# Substitutions in an Antibody Fv Against a Core-Binding Domain Protein

The target is the core-binding (CB) domain-containing protein from Aphanomyces, possibly shown here as one domain only. Its residues are called "target" throughout; those of the antibody carry VH or VL and are numbered sequentially along each chain.

Target sequence: MTSRSSSTIEEARRNRISEDTRTGYASGINQVVKWAKLVYKNNLLRESSESACGYSLDLSEFSYNDFLEFLVWTVRNKPAIQPGTLSSYRSATKSLYKDHNLAIPDEFT

Starting antibody, the first current lead: VH: EVQLVESGGGLVQPGGSLRLSCAASGFTFRKSVMVWVRQAPGKGLEWVAFILPGADDTYYADTMKGRFTISRDNSKNTLYLQMNSLRAEDTAVYYCTRFQYSEPGNGVWGQGTLVTVSS VL: DIQMTQSPSSLSASVGDRVTITCSASSSVYAVYWYQQKPGKSPKPWIYRTSNLVSGVPSRFSGSGSGTDFTLTISSLQPEDFATYYCQHMDTDSLTFGQGTKVEIK

In silico complex, binder last:
Amino acid sequence: MTSRSSSTIEEARRNRISEDTRTGYASGINQVVKWAKLVYKNNLLRESSESACGYSLDLSEFSYNDFLEFLVWTVRNKPAIQPGTLSSYRSATKSLYKDHNLAIPDEFT
Amino acid sequence: EVQLVESGGGLVQPGGSLRLSCAASGFTFRKSVMVWVRQAPGKGLEWVAFILPGADDTYYADTMKGRFTISRDNSKNTLYLQMNSLRAEDTAVYYCTRFQYSEPGNGVWGQGTLVTVSS
Amino acid sequence: DIQMTQSPSSLSASVGDRVTITCSASSSVYAVYWYQQKPGKSPKPWIYRTSNLVSGVPSRFSGSGSGTDFTLTISSLQPEDFATYYCQHMDTDSLTFGQGTKVEIK
Repeated sequence: MTSRSSSTIEEARRNRISEDTRTGYASGINQVVKWAKLVYKNNLLRESSESACGYSLDLSEFSYNDFLEFLVWTVRNKPAIQPGTLSSYRSATKSLYKDHNLAIPDEFT
Repeated sequence: EVQLVESGGGLVQPGGSLRLSCAASGFTFRKSVMVWVRQAPGKGLEWVAFILPGADDTYYADTMKGRFTISRDNSKNTLYLQMNSLRAEDTAVYYCTRFQYSEPGNGVWGQGTLVTVSS
Repeated sequence: DIQMTQSPSSLSASVGDRVTITCSASSSVYAVYWYQQKPGKSPKPWIYRTSNLVSGVPSRFSGSGSGTDFTLTISSLQPEDFATYYCQHMDTDSLTFGQGTKVEIK
């Protein structure tokens, strides 16, 4: 029963958003992960079997200030980046909190 | 003490292959960004490849297109560069280095290993 | 791809002179890194994240800039500052060096 109950809960979580949206969010999270690796903030990462690179964000360590650092770094390195892409990074991060049943930090508004 | 020691250079014919190694010590290798940089005689520094933490997170300069493969073995604290289809213009000293975004004084370069591609 | 162009390619100056080396990026970059290389030696990290001196770098060195334009300045050139200086930028998927600036002491 626990296996079926866990599958049903996980299935409901996966159906919360469309598959195209989920793919876009995974791509956005991967960008944040790459940034953390580059800037030697590995404490913001955790191992994840669901990620192709083996890592995802550790939401107990990753803060809104870390997210702002990522955005500033991104904008300064990619001046042609579209505002919609920046917005998608925020949405992907919020979705990750929801997938883990964690309260979304207020600053993510 | 942070150390990087390159090895595996030598003389090779055009079209040949060579594998470079970089032994690392004195830092947390598995969490580090590792870089190969080369310098042709009398020329400037040229980026070859880098690898982020995680075995599949590799990036290459356009001029190395498909001929070079960077990899790492975290259990041995060793960085690798597999070079195939070598050309005369690949003749250079190859340096291994650790990229440091925020930490002062911990950036280290190895002594380099010479690769000579000549008939 | 971003290009990093250093100016001048070489310079000759006297001990005590103020020396300025520039690094121009083809598009905006977050920060640049500077390296010093003496003949026959490996490069040494010199300045990180545009303006921070690596430990052991003399205080006569400074770095500044933002966007596309960055400088390395030596306030009073010393004989030991004869070297080639490289700027460098790094993103999550690419890394670029400038072509270098050779500093010669008269």

Every structure and every verdict on binding below is computed, inferred from modelled complexes and the scores of their interfaces; nothing was measured.

## VH p.Val33Pro + VH p.Tyr101Phe + VL p.Asp91Phe

This triple variant is predicted to impair binding severely, and the starting design stays the current lead. There, VH Val33 in CDR-H1 packs on target Leu38, VH Tyr101 in CDR-H3 on target Val39 and Trp73, and VL Asp91 in CDR-L3 on target Trp73 and Asn77. The model no longer places the variant reliably, so its new contacts cannot be read. Proline's rigid backbone may disturb CDR-H1, but the three substitutions cannot be separated.

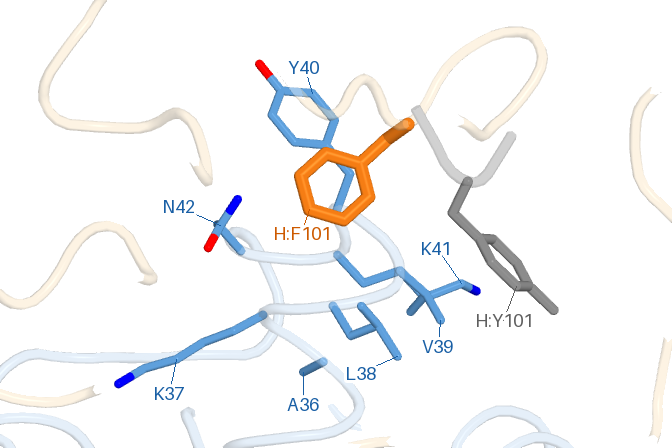
Close-up of VH p.Tyr101Phe laid onto the earlier design's pose, with the old side chain gray, the new one orange and target residues blue, among them Leu38, Val39 and Tyr40. In every panel, a dashed line is a polar contact in that particular model; the text follows the consensus of the predictions, so the two can differ.

## VH p.Gly105Val

Predicted binding is stronger with this single substitution in CDR-H3, and the variant becomes the current lead. Neither Gly105 nor Val105 holds a steady contact with the target, and VL His89 even loses its hydrogen bond to target Asn77. The contacts therefore do not explain the gain. Valine is bulkier and less flexible than glycine, so it may help indirectly by steadying the loop.

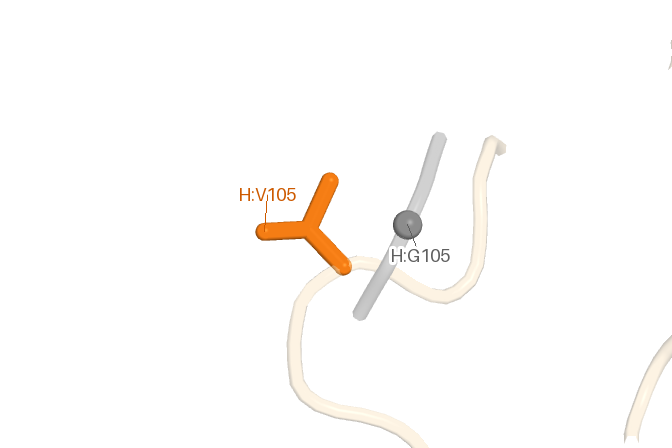
Close-up of VH p.Gly105Val, where no target residue is close enough to be drawn.

## VH p.Gly54Ala + VL p.Met90Leu

The pair is predicted to be very harmful, so Val105 is carried forward without it. In the current lead, VH Gly54 in CDR-H2 lies lightly against target Lys37, Cys53 and Tyr55, while VL Met90 in CDR-L3 packs on target Leu38. The variant's placement is too uncertain to show what replaces these contacts. Alanine adds a methyl group where there was none, which may crowd the loop, though either substitution could be responsible.

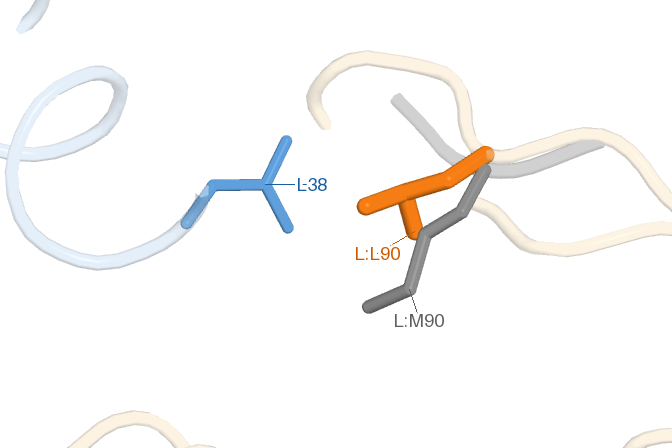
Close-up of VL p.Met90Leu laid onto the earlier design's pose, with target Leu38.

## VH p.Arg98Tyr + VH p.Phe99Ala

By the score this variant is far inferior, and the current lead is unchanged. Both residues sit in CDR-H3: Arg98 only grazes target Tyr40, whereas Phe99 packs on target Leu38. No trustworthy arrangement emerges for the variant. Alanine has far less nonpolar surface to offer Leu38 than phenylalanine, a likely contributor, but the change at Arg98 came with it.

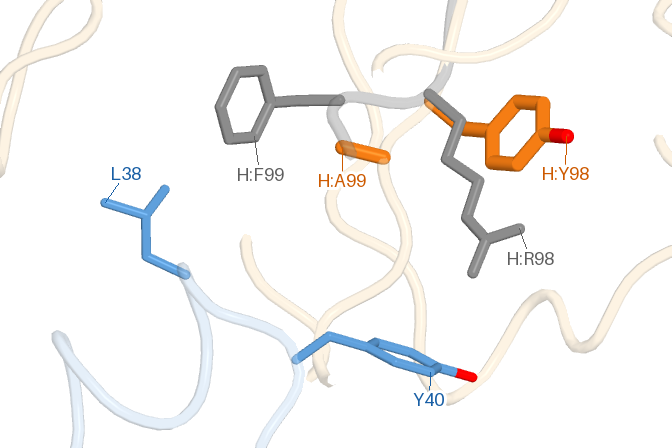
Close-up of VH p.Phe99Ala and VH p.Arg98Tyr laid onto the earlier design's pose, with target Leu38 and Tyr40.

## VH p.Phe99Trp

On its own, this substitution is predicted to impair binding, and Phe99 is kept. The phenylalanine packs on target Leu38; the tryptophan side chain instead forms a hydrogen bond to the backbone of Leu38. Elsewhere, VL Asp91 loses its packing on target Trp73. Perhaps the larger ring system fits less easily here, so that a new hydrogen bond does not repay what is lost.

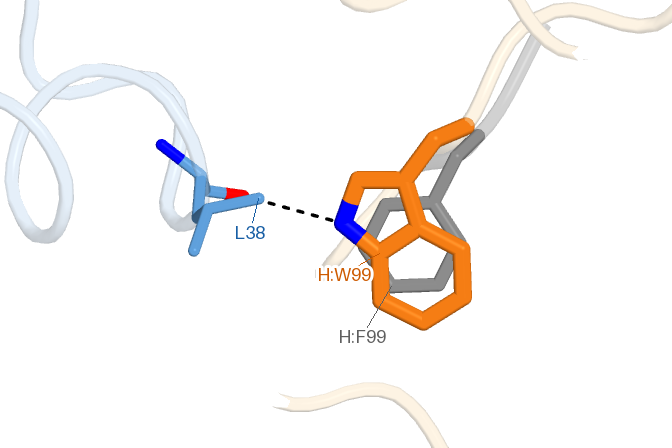
Close-up of VH p.Phe99Trp, with target Leu38.

## VH p.Lys31Tyr + VL p.Asp91Glu

The double variant is predicted to destabilize the complex strongly and is not carried forward. In the current lead, VH Lys31 in CDR-H1 packs on target Tyr40 and Asn42, and VL Asp91 packs on target Trp73. The variant has no dependable pose from which to read new contacts. Glutamate keeps the charge of aspartate but is longer, so charge alone may not be enough at VL 91; the tyrosine could equally be at fault.

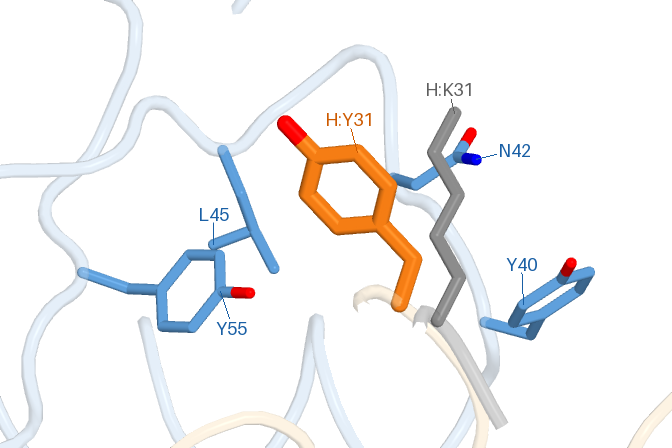
Close-up of VH p.Lys31Tyr, with target Tyr40, Asn42, Leu45 and Tyr55.

## VH p.Leu52Ile + VH p.Ala55Met + VL p.Tyr30Phe

Predicted binding is much weaker, and the current lead stands. VH Leu52 in CDR-H2 packs on target Lys34 and Lys37; its near neighbour Ala55 has no steady contact. VL Tyr30 in CDR-L1 packs on target Trp73 and Arg76, and its backbone forms a hydrogen bond to target Asn77. The model gives no clear view of the altered interface. Methionine is much bulkier than alanine and may disturb CDR-H2, but no single substitution can be blamed.

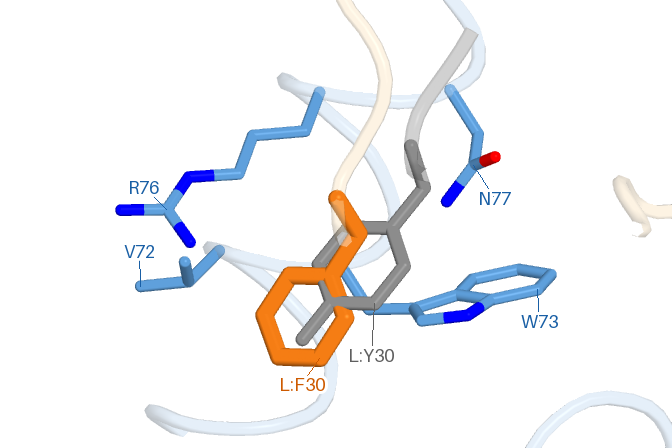
Close-up of VL p.Tyr30Phe, with target Val72, Trp73, Arg76 and Asn77.

## VH p.Thr28Ile + VH p.Tyr101Asp

This combination is predicted to be very harmful, leaving the current lead in place. VH Thr28 in CDR-H1 makes only slight contact with target Tyr40, while VH Tyr101 packs on target Val39. How the variant would sit is unresolved. Replacing a large aromatic ring with a small charged group beside a valine is a probable source of trouble, although Thr28 changed too.

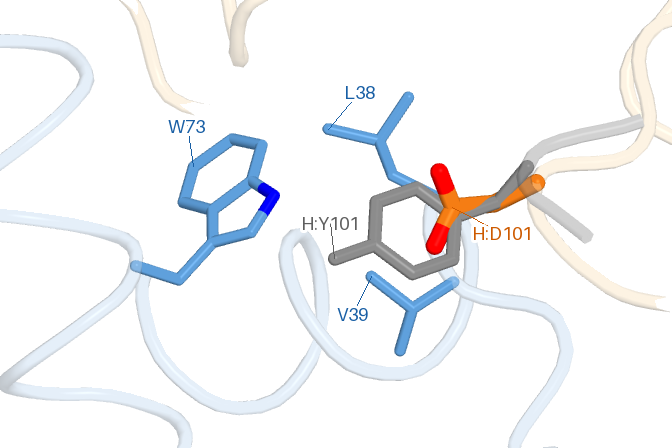
Close-up of VH p.Tyr101Asp, with target Leu38, Val39 and Trp73.

## VH p.Lys31Asp + VL p.Met90Ile

The pair is predicted to improve binding and becomes the current lead, joining Val105. VH Asp31 still packs on target Tyr40 and Asn42, and VL Ile90 still packs on target Leu38. The new feature lies next door, where the unchanged VL Asp91 gains a salt bridge with target Lys78. That attraction between opposite charges may contribute, but the contacts cannot divide credit between the two substitutions.

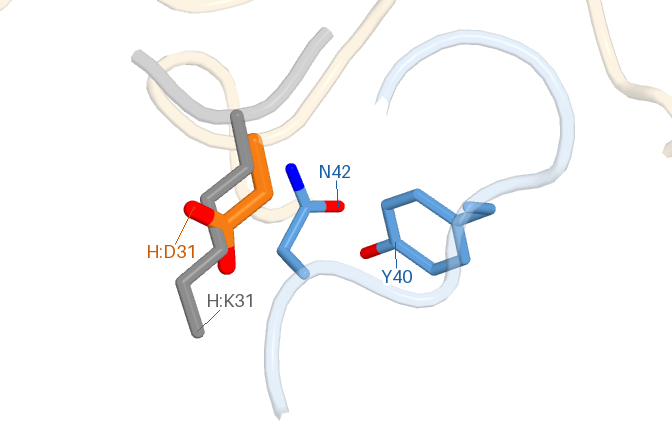
Close-up of VH p.Lys31Asp, with target Tyr40 and Asn42.

## VH p.Asp31Val + VH p.Phe99Trp + VL p.Asp91Glu

By the score the triple variant is far inferior, so Asp31, Phe99 and Asp91 all remain. Val31 keeps its packing on target Asn42 but not on Tyr40. Trp99 gains contacts: a side-chain hydrogen bond to the backbone of target Leu38, plus packing on Tyr40 and a backbone hydrogen bond to it. VL Glu91, however, only skims target Leu38, Asn77 and Lys78, losing both the packing on Trp73 and the salt bridge with Lys78. VL Thr92 also stops packing on Trp73. The weakened light-chain contacts may outweigh the heavy-chain gains.

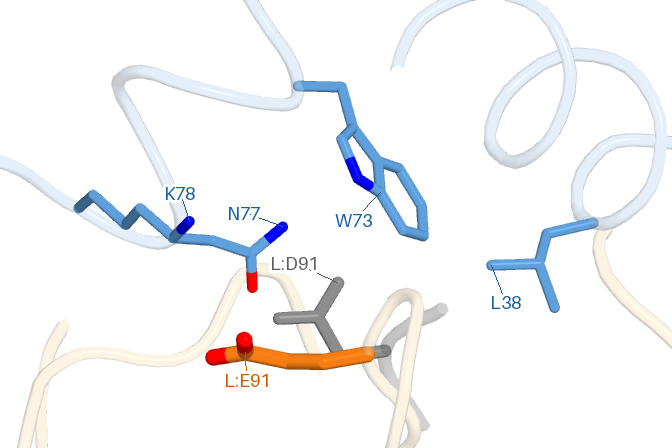
Close-up of VL p.Asp91Glu, with target Leu38, Trp73, Asn77 and Lys78.

## VH p.Tyr59His + VL p.Tyr30Phe + VL p.Ile90Leu

Predicted binding is weaker, and none of the three is adopted. In CDR-H2, VH Tyr59 gives up its hydrogen bond to target Lys34, and His59 merely brushes that residue. VL Phe30 keeps every listed contact of Tyr30, and VL Leu90 still packs on target Leu38. Elsewhere, VH Val33 loses its packing on Leu38 and VL Asp91 its salt bridge with target Lys78. These losses are consistent with the result, but which substitution causes them is unknown.

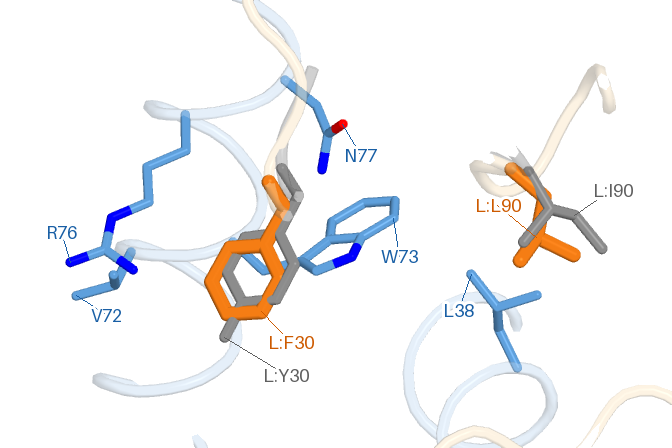
Close-up of VL p.Tyr30Phe and VL p.Ile90Leu, with target Leu38, Val72, Trp73, Arg76 and Asn77.

## VH p.Leu52Asp + VH p.Tyr101Leu + VL p.Val29Ile

The variant is predicted to impair binding severely, and the current lead is retained. VH Leu52 packs on target Lys34, Lys37 and Leu38, VH Tyr101 packs on target Val39, and VL Val29 in CDR-L1 lies only lightly against target Arg76 and Asn77. The prediction does not settle on a usable complex. Aspartate might attract the lysines, but it cannot replace leucine's nonpolar contact with Leu38; the loss of the ring at 101 may matter as well.

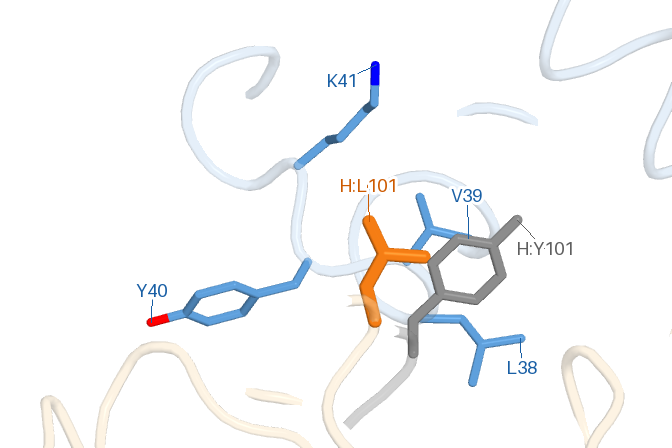
Close-up of VH p.Tyr101Leu laid onto the earlier design's pose, with target Leu38, Val39, Tyr40 and Lys41.

## VH p.Arg30Phe + VH p.Asp57Asn

Together these substitutions are predicted to be very harmful, and both original residues stay. VH Arg30 in CDR-H1 forms a salt bridge with target Glu47, and VH Asp57 in CDR-H2 forms one with target Lys37. Phenylalanine and asparagine are uncharged, so neither can maintain its salt bridge. That is a plausible reason for the drop, though the variant's pose is unreliable and the two losses are not tested apart.

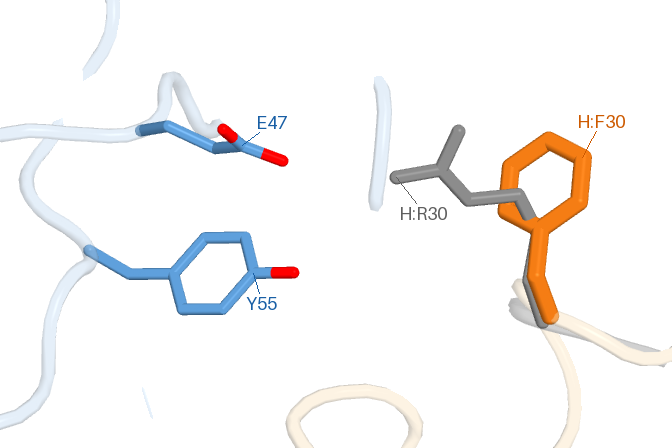
Close-up of VH p.Arg30Phe laid onto the earlier design's pose, with target Glu47 and Tyr55.

## VL p.Ser28Tyr

This lone substitution in CDR-L1 is predicted to impair binding, so Ser28 is kept. The serine side chain forms a hydrogen bond to the backbone of target Arg76 and packs on target Pro79. Tyrosine keeps only the packing on Pro79, and VL Asp91 loses its salt bridge with target Lys78. The much larger side chain may be unable to reproduce serine's compact polar contact.

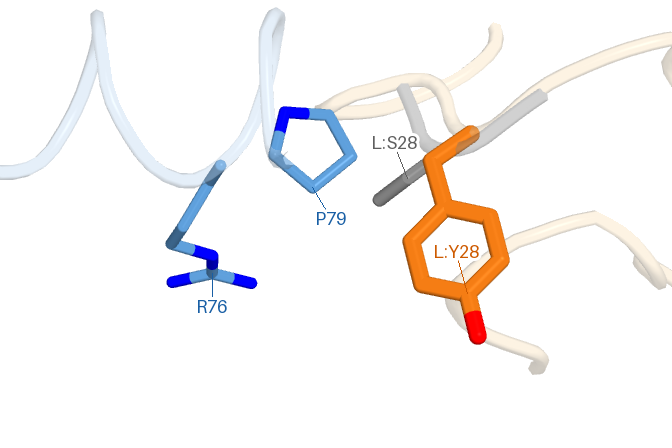
Close-up of VL p.Ser28Tyr, with target Arg76 and Pro79.

## VH p.Tyr59Leu + VH p.Phe99Trp

The pair is predicted to be harmless, scoring about level with the current lead, which is not replaced. Leu59 loses Tyr59's hydrogen bond to target Lys34 and has no steady contact. Trp99 packs on target Leu38 and Tyr40, with a side-chain hydrogen bond to the backbone of Leu38 and a backbone hydrogen bond to Tyr40. VH Val33 also gains packing on Tyr40 and a backbone hydrogen bond to it. VH Asp31 trades packing on Tyr40 for a backbone hydrogen bond to target Asn42, and VL Asp91 loses its salt bridge with target Lys78. Gains and losses seem to offset each other.

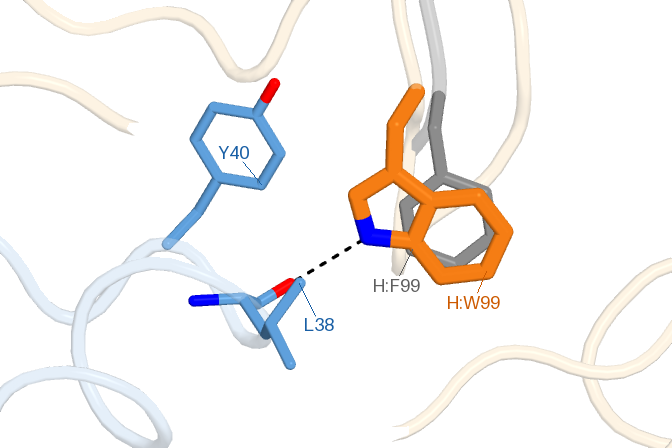
Close-up of VH p.Phe99Trp, with target Leu38 and Tyr40.

## VH p.Asp56Ser + VH p.Pro104Ser + VL p.Asp93Glu

The triple variant is superior by the score and becomes the current lead. VH Ser56 in CDR-H2 now grazes target Cys53, VL Glu93 in CDR-L3 comes lightly near target Gln31, and VH Ser104 in CDR-H3 has no steady contact. VH Val33 and Asp31 shift just as in the previous variant, and the VL Asp91 salt bridge with target Lys78 again disappears. Since that same shift brought no gain before, the contacts do not clearly explain this one, and credit cannot be assigned among the three substitutions.

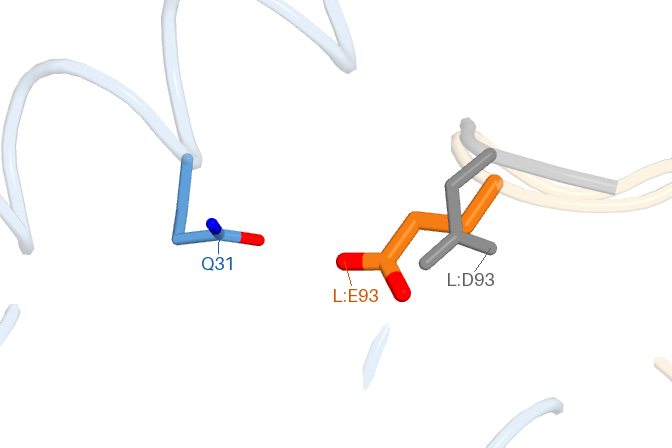
Close-up of VL p.Asp93Glu, with target Gln31.

## The final design

The last lead is the best overall, with predicted binding far stronger than that of the starting antibody. It carries VH p.Lys31Asp, p.Asp56Ser, p.Pro104Ser and p.Gly105Val, with VL p.Met90Ile and p.Asp93Glu. In its modelled complex, VH Val105 now packs on target Tyr40.

Final antibody: VH: EVQLVESGGGLVQPGGSLRLSCAASGFTFRDSVMVWVRQAPGKGLEWVAFILPGASDTYYADTMKGRFTISRDNSKNTLYLQMNSLRAEDTAVYYCTRFQYSESVNGVWGQGTLVTVSS VL: DIQMTQSPSSLSASVGDRVTITCSASSSVYAVYWYQQKPGKSPKPWIYRTSNLVSGVPSRFSGSGSGTDFTLTISSLQPEDFATYYCQHIDTESLTFGQGTKVEIK

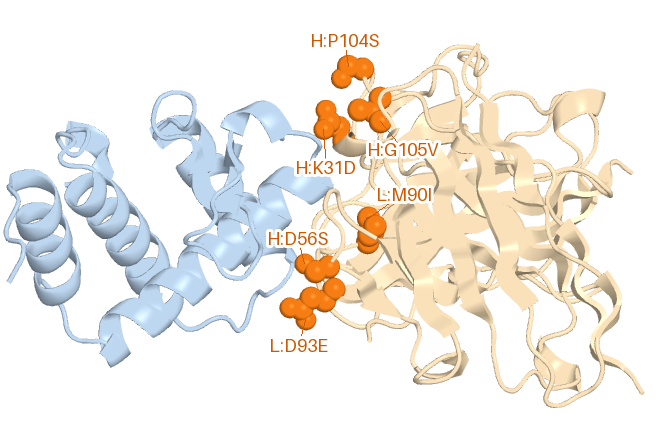
The whole final complex, with the target pale blue, the binder pale orange and the side chains that differ from the start shown as orange spheres.

## What this target wants from a binder

The predictions favor a nonpolar centre around target Leu38, met by VH Val33, Leu52 and Phe99 and by VL Ile90. At VH 99, an aromatic side chain looks preferable; tryptophan is predicted to be harmful alone but neutral alongside Leu59, so it is no clear upgrade. At VH 101, tyrosine packs on target Val39 and Tyr40, and phenylalanine, aspartate and leucine all appear only in much weaker combinations.

Around this centre, charge and polarity should match. VH Arg30 faces target Glu47, and VH Asp57 faces target Lys37; keeping both charges is prudent, though they were changed only together. VH Asp31 suits the edge near target Asn42, while tyrosine and valine there occur only in poor combinations. The hydrogen bond from VH Tyr59 to target Lys34 seems less critical, since its loss can be tolerated in at least one pairing.

On the light chain, a small polar residue is favored at VL 28, where tyrosine alone is predicted to be harmful. Aspartate is the safer choice at VL 91, packing on target Trp73; its salt bridge with target Lys78 is not essential, because the best design lacks it. VL Tyr30 contacts target Trp73, Arg76 and Asn77, but phenylalanine can keep those contacts, so the need for its hydroxyl group remains open.

What to avoid, then, is proline at VH 33, loss of nonpolar surface facing target Leu38, and added bulk at VL 28, with the first two judged only from combinations. Finally, VH p.Gly105Val shows that a substitution predicted to help need not begin with a visible contact: residues beside the interface deserve testing too.